A nanobody against a secreted protein from Alphaproteobacteria

A histidine at the end of a helix marked this site on a secreted protein from Alphaproteobacteria, beside a largely nonpolar stretch of strand. The structures and binding effects described here came from computation, and none was measured.

Target: MKKYRLATVALMLGSIFMATAAEARPDLRQMSCQQAQNMVRQHGAVVFTTGQHTYSMFVSNRSYCDFNQELFVQYGPTRDHRKCPVAYECKEPLFPRGGFNRWN

Starting nanobody: QVQLVESGGGLVQAGGSLRLSCAASRSISRIFIMGWYRQAPGKQRELVADIFRSGSTMYADSVKGRFTIARDNAKNTAYLQMNSLKPEDTAVYYCNAYIGSTAKNELWGQGTQVTVSS

This is the structural model for those sequences.
């Protein structure tokens, strides 16, 4: 008893399923540092994707901050710079600006 | 507490027009960004248009020249005029807004269906 084993060749015709990338929120990682800076200057306040699951708002000037907040440089990873100074965030300062300890 | 209320969706033939509205349920003095996203069945949600406090706008390439976003700051309402509609514009359209200077104060509407028939 010999014979060919009927090898059921399951040809996995792998359709290359190309996921169509949806146009998402502007992604810092896909633009140059200068492009990101220009976009914040142009629009005043922009939300960028900064990582796989992270977003941040970047503002151009203090008019976007509450009266008790100050501008702080806000960095993000861009295509050409790991730590681009894209624009600013608004934060309440814990201490006076300038890093001096003036507490008495 | 604050909700975004969308209106104006529906069924329209290709080449037709619709106007979507998105209103905040209460007056919000510090909406910095309002906009629209859309999600078609089996696809990821995508940006359609934003309007910024500055009055500037941003559009997805797929809708430039056909869609126009506008904002009535006194009413905290954004409008999306959709002209020359195509079957590929069929999706649920979601209003989106940011209050103040943080992405953490993000609001979403419940969505409105837009269906464009051939």
């Amino acid at each position: 008893m010999k014979k060919y084993r009927l090898a059921t060749v399951a040809l996995m015709l792998g359709s290359i399923f190309m996921a169509t990338a949806a146009e998402a929120r502007p992604d810092l990682r896909q633009m140059s540092c200068q492009q990101a800076q220009n976009m914040v200057r142009q629009h005043g306040a922009v939300v960028f994707t900064t990582g796989q699951h992270t977003y941040s708002m970047f503002v151009s000037n203090r008019s976007y901050c509450d009266f008790n907040q100050e501008l702080f440089v806000q960095y993000g990873p861009t295509r050409d710079h790991r730590k681009c100074p894209v624009a600013y965030e608004c934060k309440e300062p814990l201490f006076p600006r300038g890093g001096f300890n003036r507490w008495n | 507490q604050v909700q975004l209320v969308e209106s104006g969706g529906g069924l329209v033939q290709a080449g037709g027009s619709l106007r979507l509205s998105c209103a905040a349920s209460r007056s919000i003095s510090r909406i910095f960004i309002m906009g629209w996203y859309r999600q078609a069945p089996g696809k990821q949600r995508e940006l359609v248009a934003d309007i910024f406090r500055s009055g500037s706008t941003m559009y997805a390439d797929s809708v430039k020249g056909r869609f126009t976003i506008a904002r009535d700051n006194a009413k905290n309402t954004a409008y999306l005029q959709m002209n020359s509609l195509k079957p590929e514009d069929t999706a649920v359209y979601y209003c989106n807004a940011y209050i103040g200077s943080t992405a953490k104060n993000e609001l979403w509407g419940q969505g409105t269906q837009v269906t464009v028939s051939s």

Numbering runs sequentially along each chain, without an antibody scheme. In the starting model, the binder's CDR2 met the target's His43, CDR1 reached Val46, Tyr64 and Asp66, and CDR3 spanned Arg25, Val47, Met57 and Cys90. Each variant was built on and compared with the best design so far, called the template.

The R53H variant showed much poorer predicted binding. The binder's Arg53, in CDR2, had hydrogen-bonded to the backbone of the target's Ser63 and leaned against Tyr64. Histidine, probably too short, kept no steady contact, although the binder's Arg30 picked up the Ser63 bond.

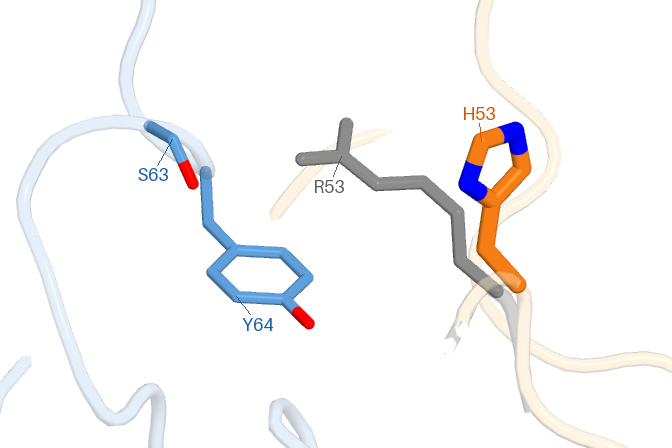
R53H beside the target's Ser63 and Tyr64, with the old side chain gray, the new one orange and target residues blue. Here and below, any dashes link polar atoms that lie close in one sampled model; some don't hold up in repeat predictions, and the text doesn't count them.

For S54H/E106D, the bottom line was far poorer computed binding, with no reliable placement on the target. Ser54 in CDR2 had bonded to the target's His43 backbone, and Glu106 in CDR3 had formed a salt bridge with its Arg25. Added bulk at one position or shortened reach at the other could have been responsible.

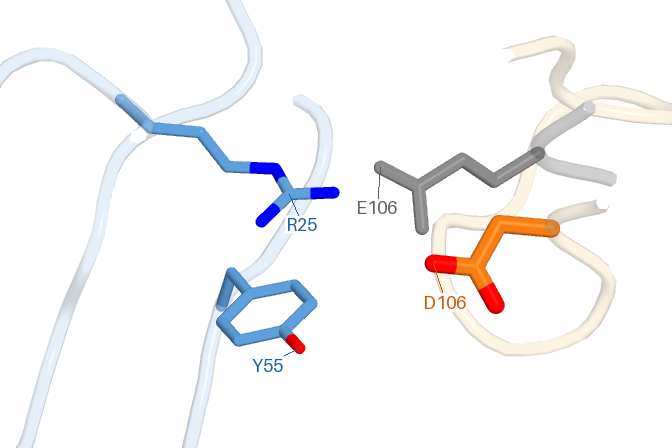
E106D near the target's Arg25 and Tyr55.

The call on Y98R/T102A was greatly weakened binding in a model that left the docking uncertain. In CDR3, Tyr98 had hydrogen-bonded to the target's Arg25 and covered Val47 and Met57, while Thr102 only grazed Met57. A second positive charge near Arg25 was a plausible problem, though untested alone.

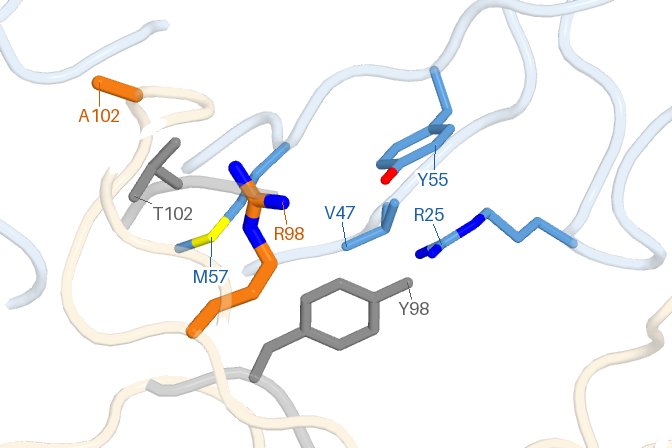
Y98R/T102A with the target's Arg25, Val47, Tyr55 and Met57.

Against the template, S56D was predicted to give a much poorer binder, with no dependable fit. Ser56 in CDR2 had hydrogen-bonded to the target's His43. Aspartate can also bond to histidine, so the result suggested a need for serine's small, neutral hydroxyl group.

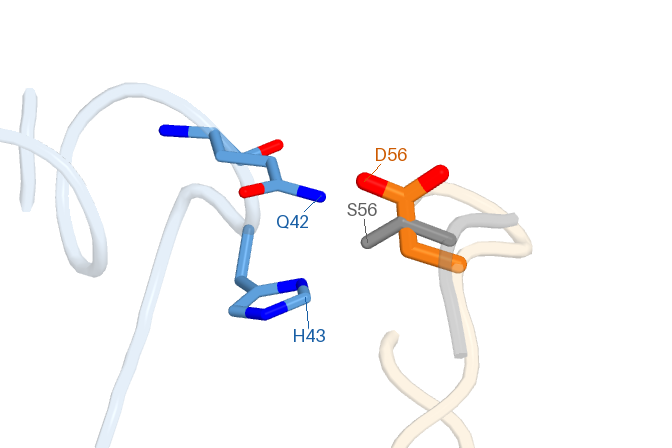
S56D beside the target's Gln42 and His43.

In mutant S54N/S56Y, modelled binding was sharply diminished and the complex poorly defined. Both CDR2 serines had bonded to the target's His43, and either larger side chain might have crowded it.

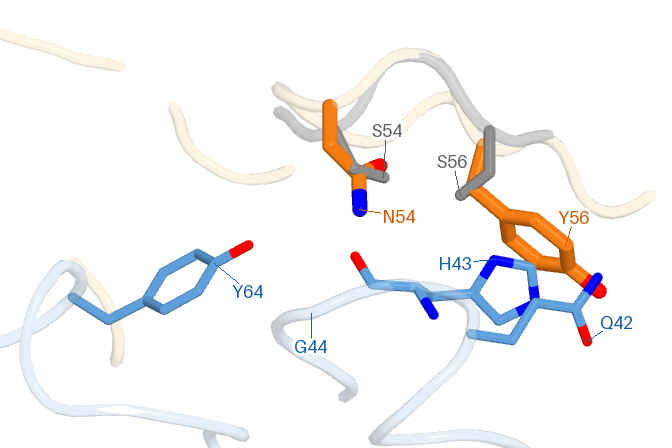
S54N/S56Y laid onto the earlier pose, with the target's Gln42, His43, Gly44 and Tyr64.

The N96W variant showed far poorer predicted binding and no convincing orientation. Asn96 in CDR3 had made no steady target contact, so lost contacts could not explain this. Tryptophan may have disturbed neighbouring binder residues.

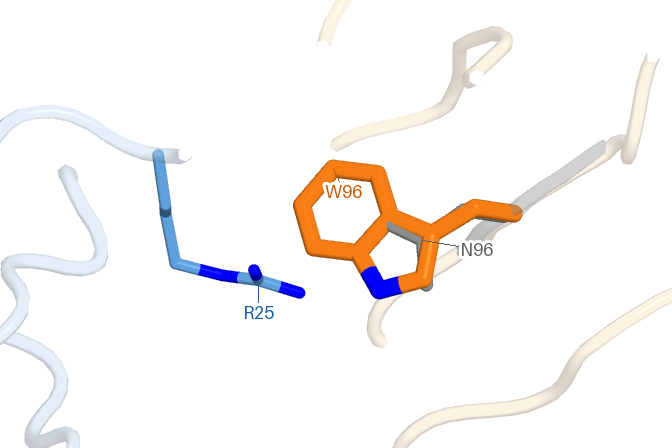
N96W laid onto the earlier pose, near the target's Arg25.

For S54N alone, the bottom line was improved computed binding. The binder's serine had bonded only to the target's His43 backbone, whereas asparagine bonded to the backbones of both Gln42 and His43 and rested against the histidine. Its amide seemed well suited to a helix end, where backbone groups lack their usual partners. This variant became the template, and it pointed to Tyr56 as the trouble in S54N/S56Y.

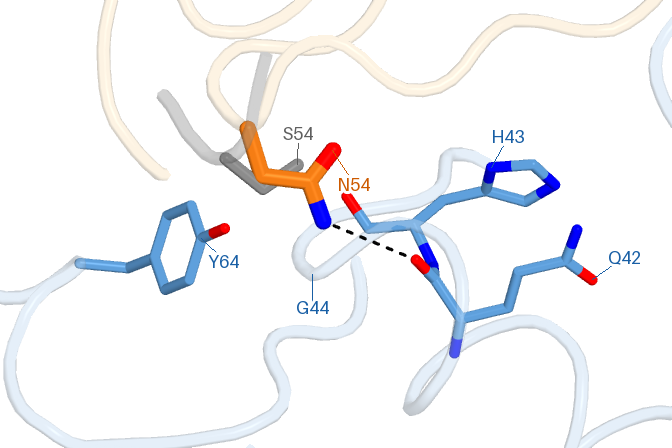
S54N with the target's Gln42, His43, Gly44 and Tyr64.

The predicted call on R53K/S101D was greatly weakened binding. The binder's Lys53 still touched the target's Tyr64 but lacked arginine's bond to Ser63. In CDR3, Asp101 retained serine's contact with the target's Cys90 while bringing a charge to it. Either change could have been costly.

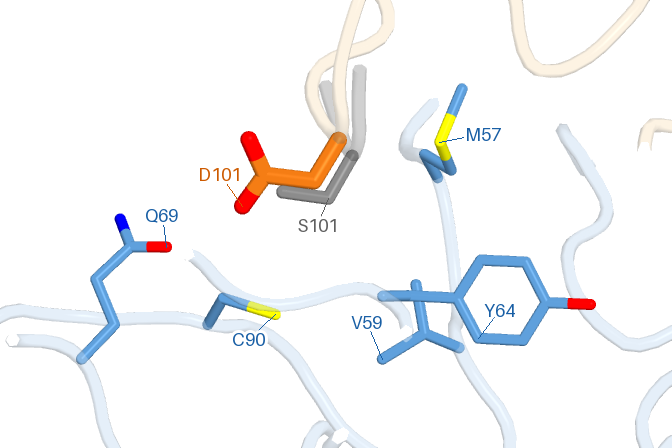
S101D among the target's Met57, Val59, Tyr64, Gln69 and Cys90.

Against the template, I33F/F52E was expected to bind far worse, and its position was unresolved. Ile33 in CDR1 had rested on the target's Val46, and Phe52 in CDR2 had covered His43, Ala45 and Val46. The pair brought both bulk and charge to a mostly nonpolar patch.

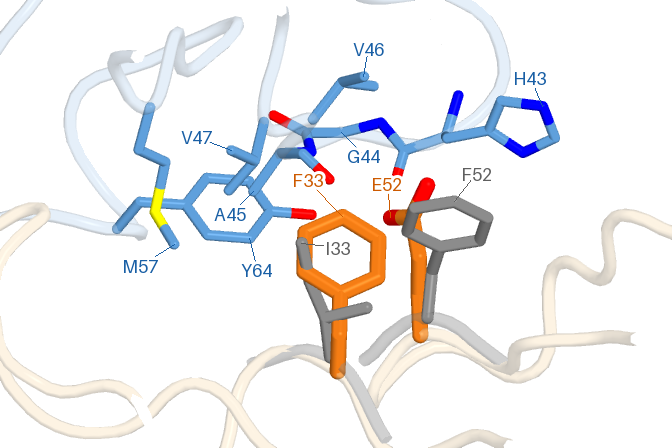
I33F/F52E laid onto the earlier pose, with the target's His43 to Val47, Met57 and Tyr64.

In mutant F52Q, modelled binding was strongly diminished. Glutamine replaced the ring's packing with hydrogen bonds to the backbone of the target's His43 and Ala45. The binder's Ile33 shifted from Val46 to Met57, its Arg53 left Tyr64, and its Asn54 lost Gln42. New polar bonds apparently could not replace a ring that held its neighbours in register.

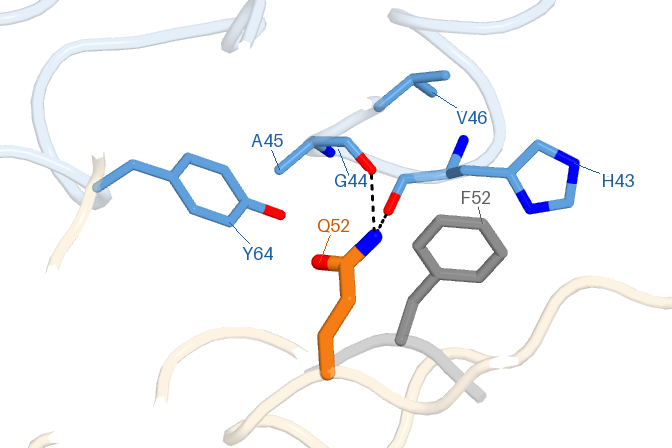
F52Q beside the target's His43 to Val46 and Tyr64.

The A103W variant showed poorer predicted binding. Ala103 in CDR3 had nestled against the target's Val47, Tyr55 and Ser56. Tryptophan, presumably too large for that spot, lay against Met57, Glu89 and Cys90, and the binder's Ser101 lost its own Cys90 contact.

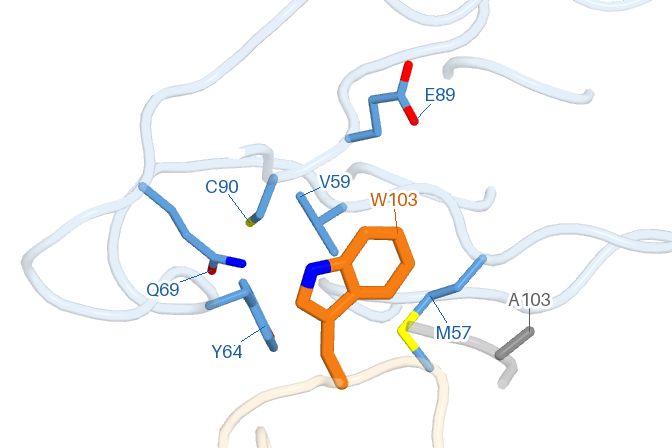
A103W, with the old binder laid onto the new pose, among the target's Met57, Val59, Tyr64, Gln69, Glu89 and Cys90.

For I33R, the bottom line was far poorer computed binding, without a trustworthy complex. A long, charged side chain was probably a poor substitute for the binder's isoleucine against the target's nonpolar Val46.

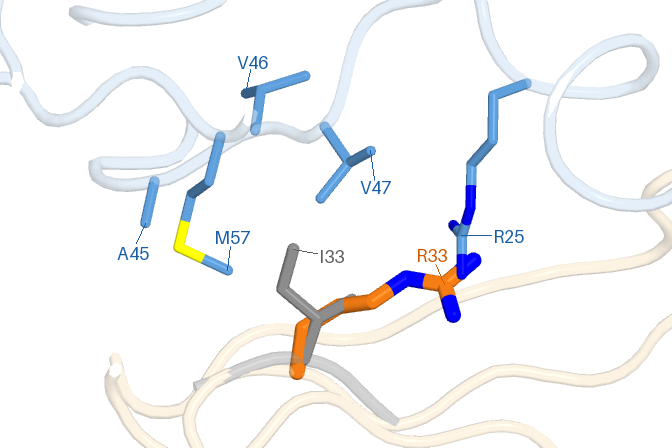
I33R laid onto the earlier pose, with the target's Arg25, Ala45 to Val47 and Met57.

The predicted call on I33A/N54S was greatly weakened binding, with the docking in doubt. The swaps trimmed the binder side chain that met the target's Val46 and removed the amide that had reached Gln42, leaving their separate costs unknown.

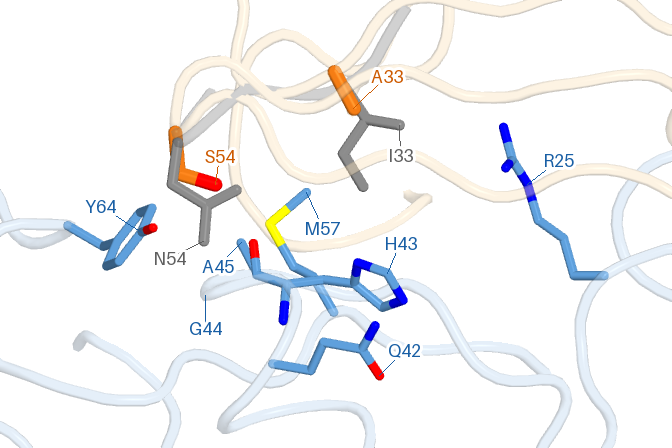
I33A/N54S laid onto the earlier pose, with the target's Arg25, Gln42 to Ala45, Met57 and Tyr64.

Against the template, F32V/M58D was predicted to leave binding about unchanged. In CDR1, Val32 kept phenylalanine's contact with the target's Tyr64 and added Met57. In CDR2, Asp58 gave up methionine's contact with the target's Pro26 and only brushed Met39 and His43. Both positions may have been tolerant, or a gain may have offset a loss. The swaps were not kept.

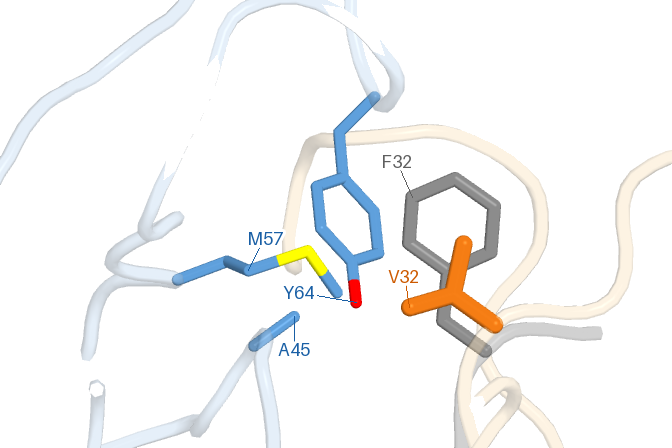
F32V near the target's Ala45, Met57 and Tyr64.

In mutant I33A, modelled binding was severely diminished and no clear arrangement emerged. This swap alone was therefore enough for a large loss, even with the binder's Asn54 present. A methyl group was probably too small to cover the target's Val46.

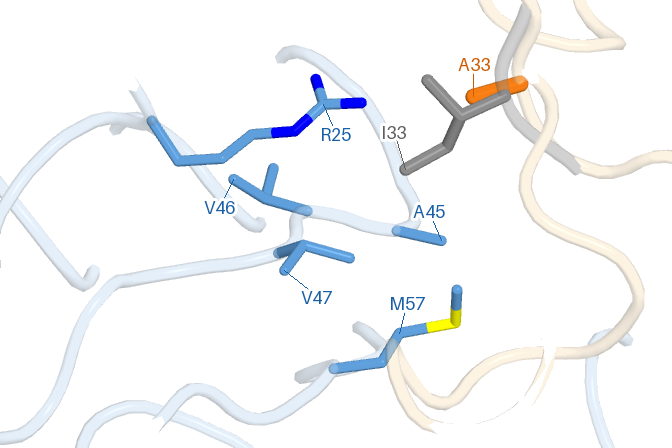
I33A laid onto the earlier pose, with the target's Arg25, Ala45 to Val47 and Met57.

The D50N/F52Y variant showed better predicted binding. In CDR2, Tyr52 preserved the ring's contacts with the target's His43, Ala45 and Val46, while position 50 had no steady contact before or after. The binder's Leu47, Met58 and Glu106 gained contacts with the target's Pro26, Met39 and Tyr55, respectively, suggesting a closer overall fit. Neither swap could be credited alone, and both entered the template.

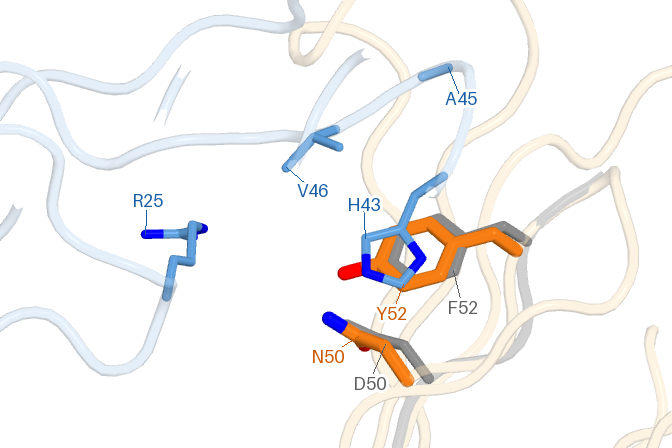
D50N/F52Y with the target's Arg25, His43, Ala45 and Val46.

For Y52L/S56L, the bottom line was poorer computed binding. The binder's Leu52 met the target's Gly44, Ala45 and Tyr64, giving up His43 and Val46, and its Leu56 could not make serine's bond to His43. As with F52Q, the binder's Ile33, Arg53 and Asn54 lost their respective contacts with Val46, Tyr64 and Gln42, again hinting that the ring set the register.

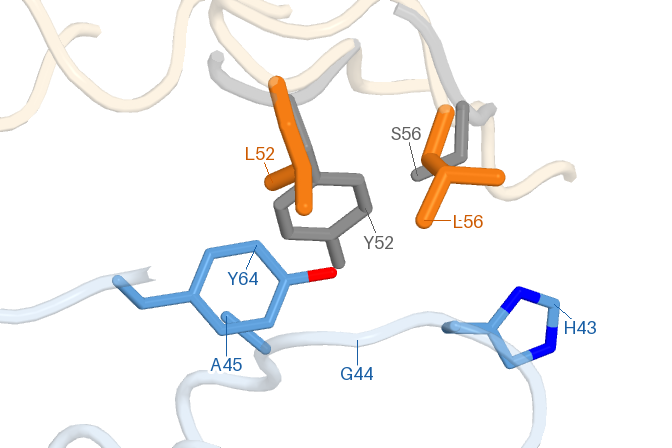
Y52L/S56L, with the old binder laid onto the new pose, near the target's His43 to Ala45 and Tyr64.

The predicted call on E106Y was weakened binding. The binder's Glu106 had paired with the target's Arg25 and both hydrogen-bonded to and rested against Tyr55. Tyrosine merely skimmed Tyr55, and the binder's Leu47 lost Pro26. The missing salt bridge was the likeliest cause.

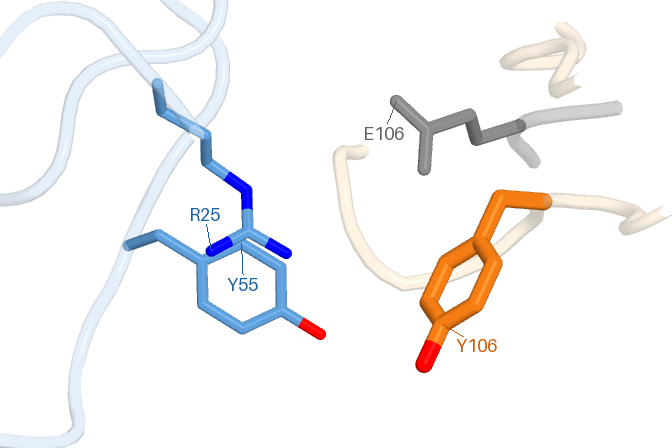
E106Y beside the target's Arg25 and Tyr55.

The best design overall carried D50N/F52Y/S54N. It was predicted to bind far better than the starting nanobody, with a confidently modelled interface.

Final nanobody: QVQLVESGGGLVQAGGSLRLSCAASRSISRIFIMGWYRQAPGKQRELVANIYRNGSTMYADSVKGRFTIARDNAKNTAYLQMNSLKPEDTAVYYCNAYIGSTAKNELWGQGTQVTVSS

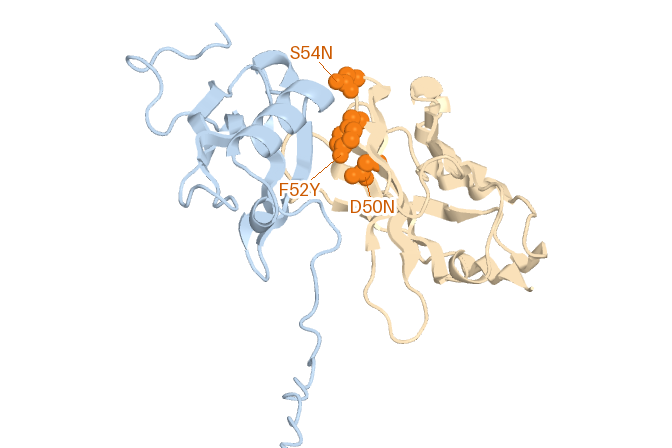
The final complex, with the target pale blue, the binder pale orange and side chains changed from the start as orange spheres.

For this target, the predictions favored an aromatic ring at binder position 52 over the target's His43, Ala45 and Val46, with isoleucine at 33 also covering Val46. At the target's helix end, they favored asparagine at 54 for the Gln42 and His43 backbone and serine at 56 for His43. The preferred binder also kept Arg53 against the target's Tyr64, Glu106 and Tyr98 at its Arg25, and a small Ala103 against its strands, with Asn50 accompanying the Tyr52 ring. The predictions argued against shrinking or charging position 33, losing the ring at 52, enlarging or charging 56, replacing Arg53 or Glu106, and putting tryptophan at 96 or 103.